Tuning a nanobody against an Xre-like antitoxin protein

The target was an antitoxin Xre-like helix-turn-helix domain-containing protein from Reinekea, and the binder was a 117-residue nanobody. Every structure and binding outcome here was computed, not measured.

Target sequence: MVPNGGSGTLQSPVHASAALRWFETMRDRQEWALSVDEQCELLGGIPRRTFQVWKKKALNREPVDLSRDVMERLSLLLGIYKAYQLVTPANRPELAGEWFQTPNDHALFQGQSVKTFLLSRGTMAALYAVRRYLDAARG

Starting design: QVQLVESGGGLVQAGDSLRLSCAASGRTSSILIMGWFRQAPGKERERVASIFIDNGTPDYADSVKGRFTISRDNAKRTLYLQMNTLKPEDTAVYYCAALTFGFPKYWGQGTQVTVSS

Numbering ran sequentially along each chain, not by an antibody scheme. The starting binder covered both a loop near the target's N-terminus and a helical surface. Binder I33, F37, R47 and L99 gathered around target L10 in the loop. On the helices, binder F52 lay against target H15, A18, A19 and L78, while binder F101, G102 and F103 met the stretch from target M71 to G79. Salt bridges joined binder D54 to target K82 and binder R27 to target D135.

1. With S to A at position 50 and L to P at position 99, the binder was predicted to grip the target far worse than the starting design. S50 in CDR2 had hydrogen-bonded to target H15, and L99 in CDR3 had rested on target L10. The variant could not be placed reliably. Either the missing hydroxyl or proline's backbone constraint could have been responsible.

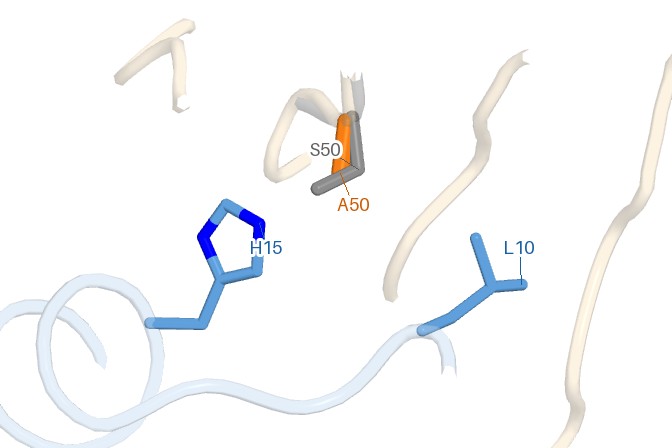
S to A at position 50, overlaid on the earlier pose, with the old side chain gray, the new one orange and target L10 and H15 blue. Each close-up shows one of several predicted models, with close polar atoms joined by dashes; the description keeps to bonds found in a majority of the models.

2. Carrying S to I at position 29 and F to R at position 52, the binder was predicted to bind far worse than the starting design. S29 in CDR1 had hydrogen-bonded to target R138, and F52 in CDR2 had covered a largely nonpolar patch. No dependable pose emerged. A charge probably suited that patch poorly, but the two effects could not be separated.

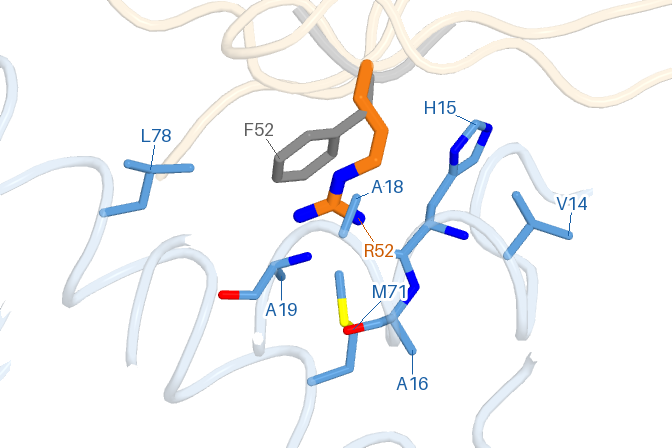
F to R at position 52, overlaid on the earlier pose near target H15, A18, A19 and L78.

3. The variant with R to P at position 27, L to Y at position 32 and L to M at position 99 was modelled as likely looser than the starting design. In CDR1, R27 had paired with target D135, and L32 had touched target S75 and L78. Binder L99 had met target L10. Without a trustworthy new pose, the cause remained open.

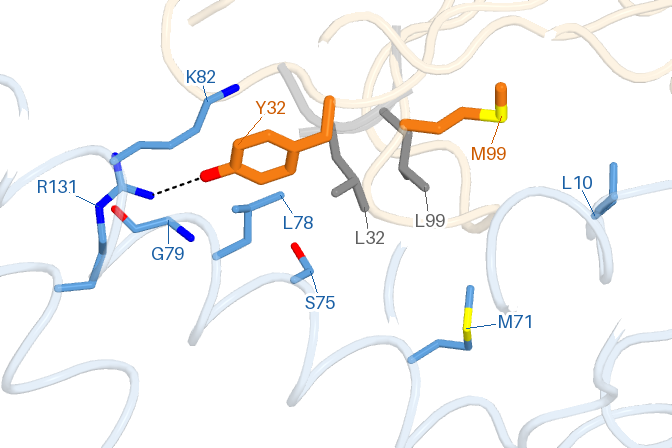
L to Y at position 32 and L to M at position 99, with target L10, S75 and L78.

4. For N to S at position 55, predicted affinity improved over the starting design. In CDR2, asparagine had grazed target A18 and R21, whereas serine grazed only A18. A smaller side chain may have fitted this edge more easily, though such faint contacts explained little. This variant became the best design so far.

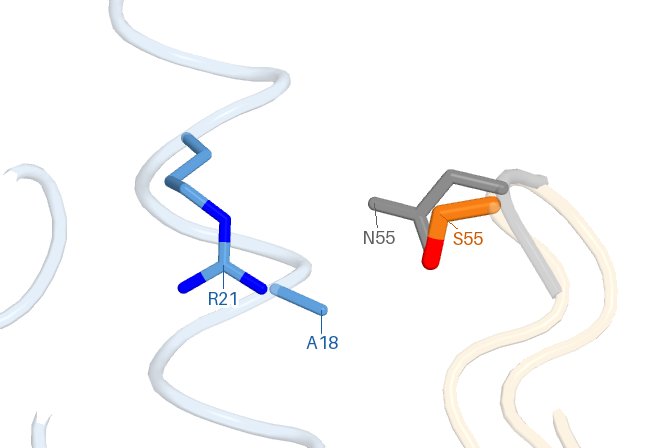
N to S at position 55, beside target A18 and R21.

5. After R to Q at position 27 and K to N at position 105, the modelled interface was plausibly more stable than in the best design so far. Binder R27 had sat near the like charge of target R138, while glutamine made no lasting contact. In CDR3, position 105 traded light contact with target S7 and T9 for light contact with G8 and L10. Relief of repulsion may have helped, but neither change was tested alone. Both were carried forward.

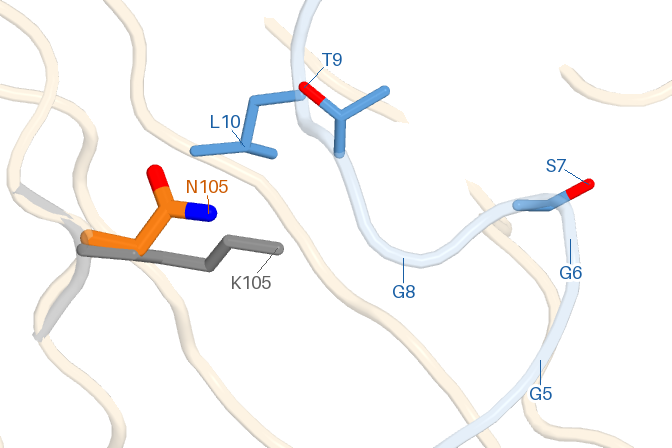
K to N at position 105, along the target loop from G5 to L10.

6. Following I to V at position 53, F to L at position 103 and N back to K at position 105, computed affinity turned out higher. Position 53 made no steady contact either way, and position 105 still only brushed the target loop. In CDR3, L103 kept the ring's contacts with target M71 and E72, left Q11 and S75, and reached R68. Binder I33 regained target Q11 and binder F101 regained target S75, although binder G102 lost a hydrogen bond to target Y128. Credit could not be divided, and all three changes were kept.

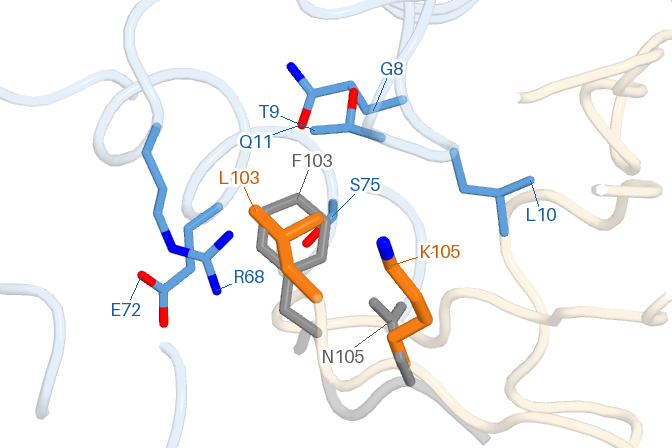
F to L at position 103 and N to K at position 105, with target G8, L10, R68 and E72.

7. With F to L at position 101, the binder was expected to grip the target far worse than the best design so far. This CDR3 ring had lain across target S75, L78 and G79, whereas leucine sat against M71, L74 and S75. Binder I33, F37 and S50 also lost some packing, suggesting that the ring helped seat the whole nanobody.

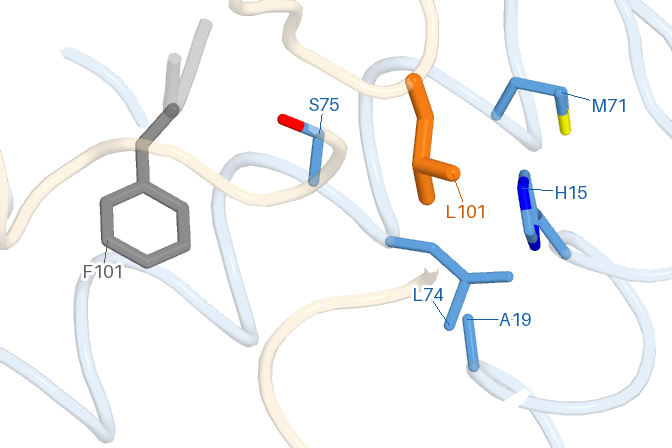
F to L at position 101 near target M71, L74 and S75, with the old binder overlaid on the new pose.

8. Carrying S back to N at position 55, the binder was predicted to bind worse than the best design so far. Both residues only skimmed target A18, so the contacts gave no explanation. The result agreed with variant 4, and serine stayed.

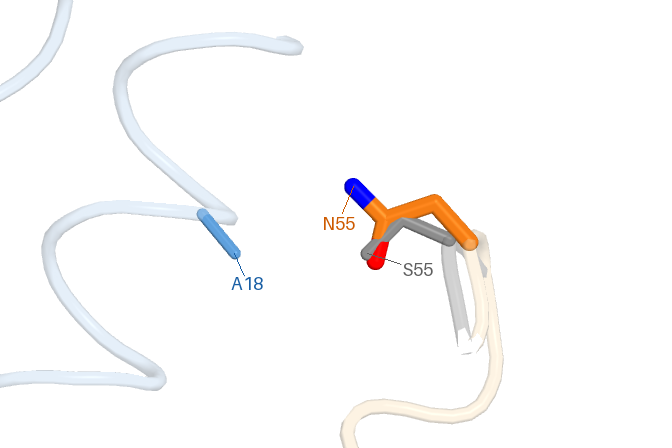
S to N at position 55, beside target A18.

9. The variant with L to T at position 32, I to Q at position 33 and S to D at position 55 was modelled as likely far looser, and its pose was uncertain. Binder L32 had touched target S75, binder I33 had nestled against target L10, Q11 and H15, and binder S55 had grazed target A18. Making CDR1 more polar may have weakened its packing, though the new charge could also have contributed.

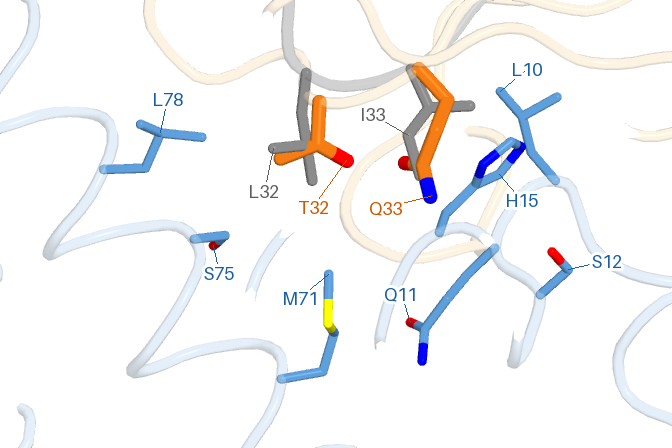
I to Q at position 33 and L to T at position 32, overlaid on the earlier pose near target L10, Q11, H15 and S75.

10. For D to E at position 54, predicted affinity improved over the best design so far. This CDR2 residue kept its salt bridge with target K82 and its contact with target L78. It stopped packing against K82, and binder F101 began to. Glutamate's extra methylene may have let the charges pair while leaving room for the ring. The change was carried forward.

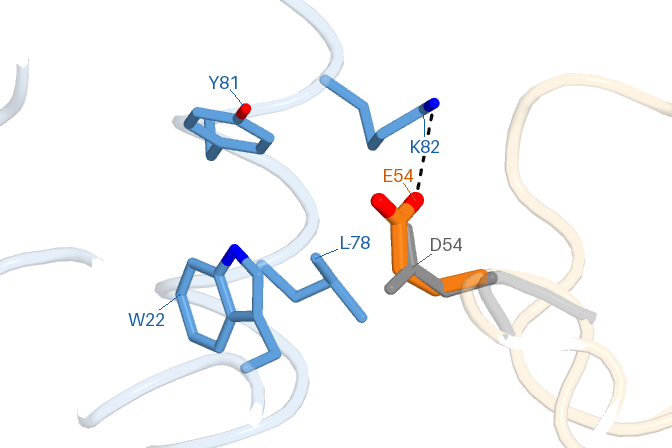
D to E at position 54, with target W22, L78, Y81 and K82.

11. After S to Q at position 30, F to Y at position 101 and L to N at position 103, the modelled interface was plausibly far less stable. Position 30 stayed marginal, brushing target D135 as well as R131. Binder Y101 kept target S75, L78 and G79 but lost K82. Binder N103 gained a hydrogen bond to target Q11 but gave up R68 and M71. The new bond perhaps failed to repay the lost packing.

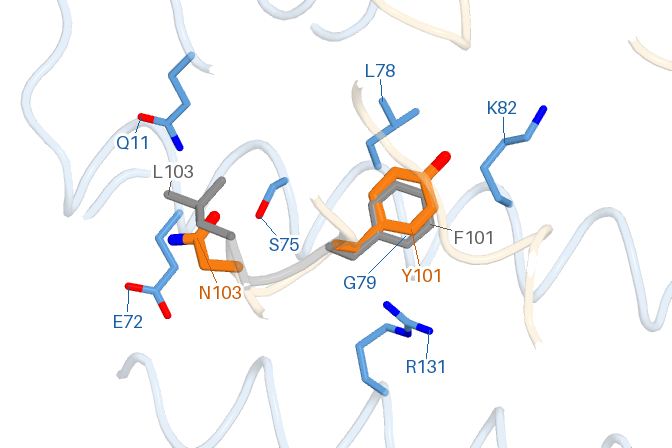
F to Y at position 101 and L to N at position 103, with target Q11, E72, S75, L78 and K82.

12. Following L to I at position 32, computed affinity turned out lower. Isoleucine kept target S75 and added L78, and binder S29 gained a hydrogen bond to target R138. These gains did not explain the decline, a reminder that added contacts need not mean a better fit.

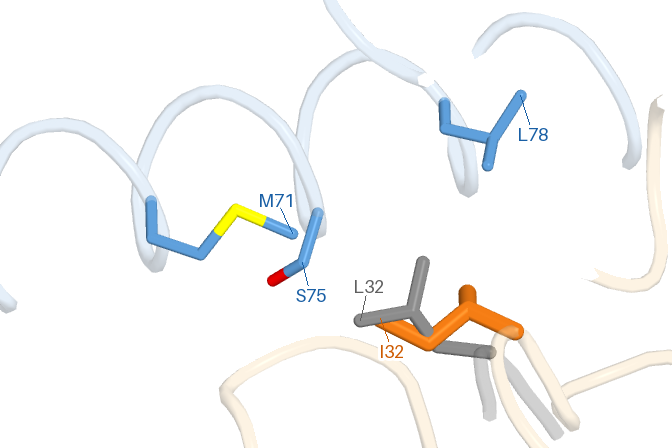
L to I at position 32, with target M71, S75 and L78.

13. With E to Y at position 54 and G to T at position 102, the binder was predicted to grip the target far worse. Tyrosine lay against target W22, L78 and Y81 but could not form the salt bridge with K82. In CDR3, threonine lost glycine's backbone hydrogen bond to target S75, perhaps because a side chain prevented close approach. Binder S50, A97 and L103 also lost some packing, and either change could have been the cause.

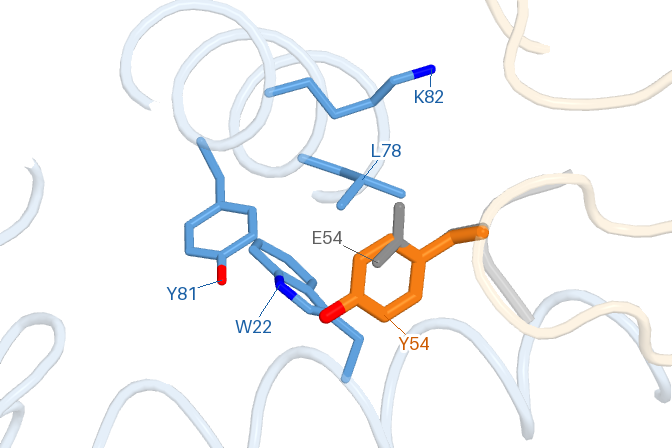
E to Y at position 54, with target W22, L78, Y81 and K82.

14. Carrying I to P at position 33, the binder was expected to bind far worse than the best design so far, and no reliable pose was found. Isoleucine had fitted against target L10, Q11 and H15. Proline reaches less far and lacks a backbone NH, so it may have both weakened that packing and distorted CDR1.

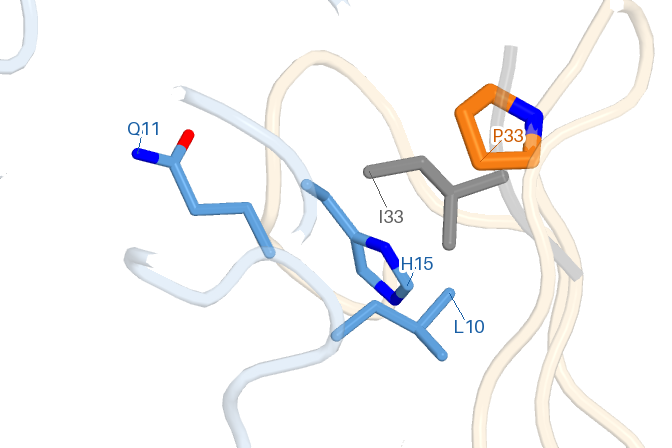
I to P at position 33, overlaid on the earlier pose near target L10, Q11 and H15.

15. The variant with F to R at position 52, E to D at position 54 and K to Y at position 105 was modelled as likely far looser, with no convincing placement. It removed the ring covering target H15, A18, A19 and L78, shortened the partner of target K82, and replaced a lysine that by then hydrogen-bonded to the backbone of target G8. Each could have contributed.

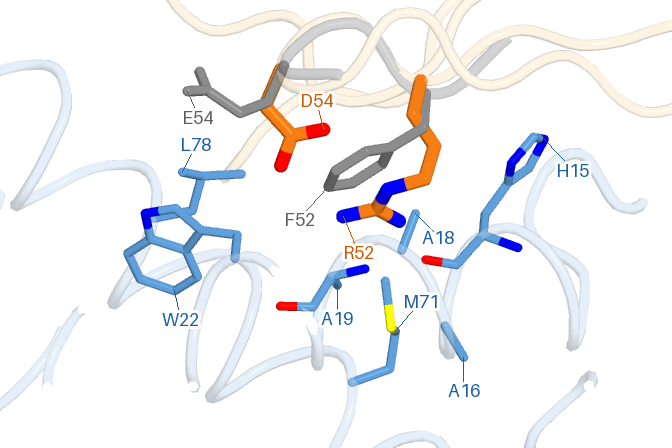
F to R at position 52 and E to D at position 54, overlaid on the earlier pose near target H15, A19, L78 and K82.

16. For F to I at position 52, predicted affinity declined steeply from the best design so far, and the pose was unresolved. Isoleucine is also hydrophobic, so the patch at target H15, A18, A19 and L78 probably needed the ring's reach and flat shape.

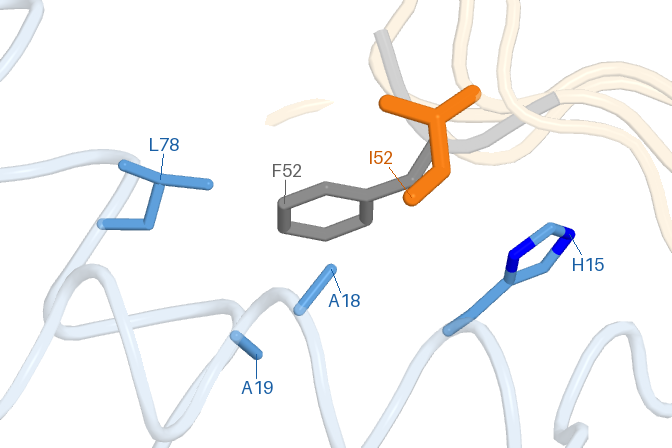
F to I at position 52, overlaid on the earlier pose near target H15, A18, A19 and L78.

The best design overall was variant 10, which differed from the start by carrying Q27, V53, E54, S55 and L103. It had a confidently modelled interface and was predicted to bind far better than the starting design.

Final design: QVQLVESGGGLVQAGDSLRLSCAASGQTSSILIMGWFRQAPGKERERVASIFVESGTPDYADSVKGRFTISRDNAKRTLYLQMNTLKPEDTAVYYCAALTFGLPKYWGQGTQVTVSS

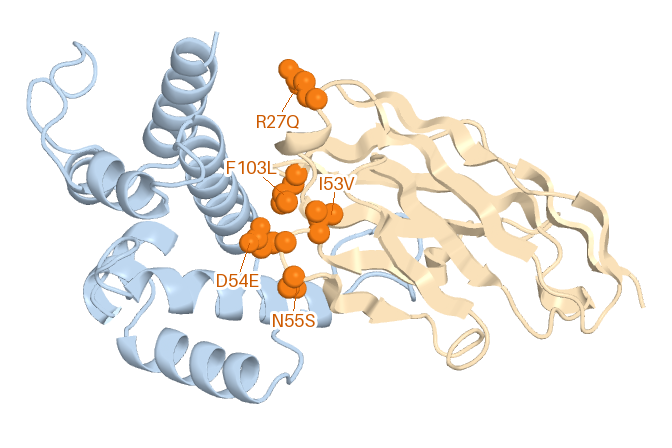
The final complex, with the target pale blue, the binder pale orange and side chains that differ from the start as orange spheres.

The predictions favored a binder with phenylalanine at positions 52 and 101 against the target's helices, and isoleucine at position 33 between target L10 and H15. Replacing any of these alone carried a large predicted cost. Single changes also favored glutamate over aspartate at position 54, opposite target K82, serine over asparagine at position 55, and leucine over isoleucine at position 32. Binder Q27, V53 and L103 were supported only in combinations.

The favored design also held target L10 with nonpolar binder F37, A97 and L99. Hydrogen bonds from binder S50, D59, G102 and K105 reached target H15, S12, S75 and G8, respectively, though none was tested alone. The predictions argued against proline at position 33, isoleucine at 52 and leucine at 101. Less directly, they argued against a positive charge at position 52, polar residues in place of the hydrophobic contacts, and a side chain at position 102.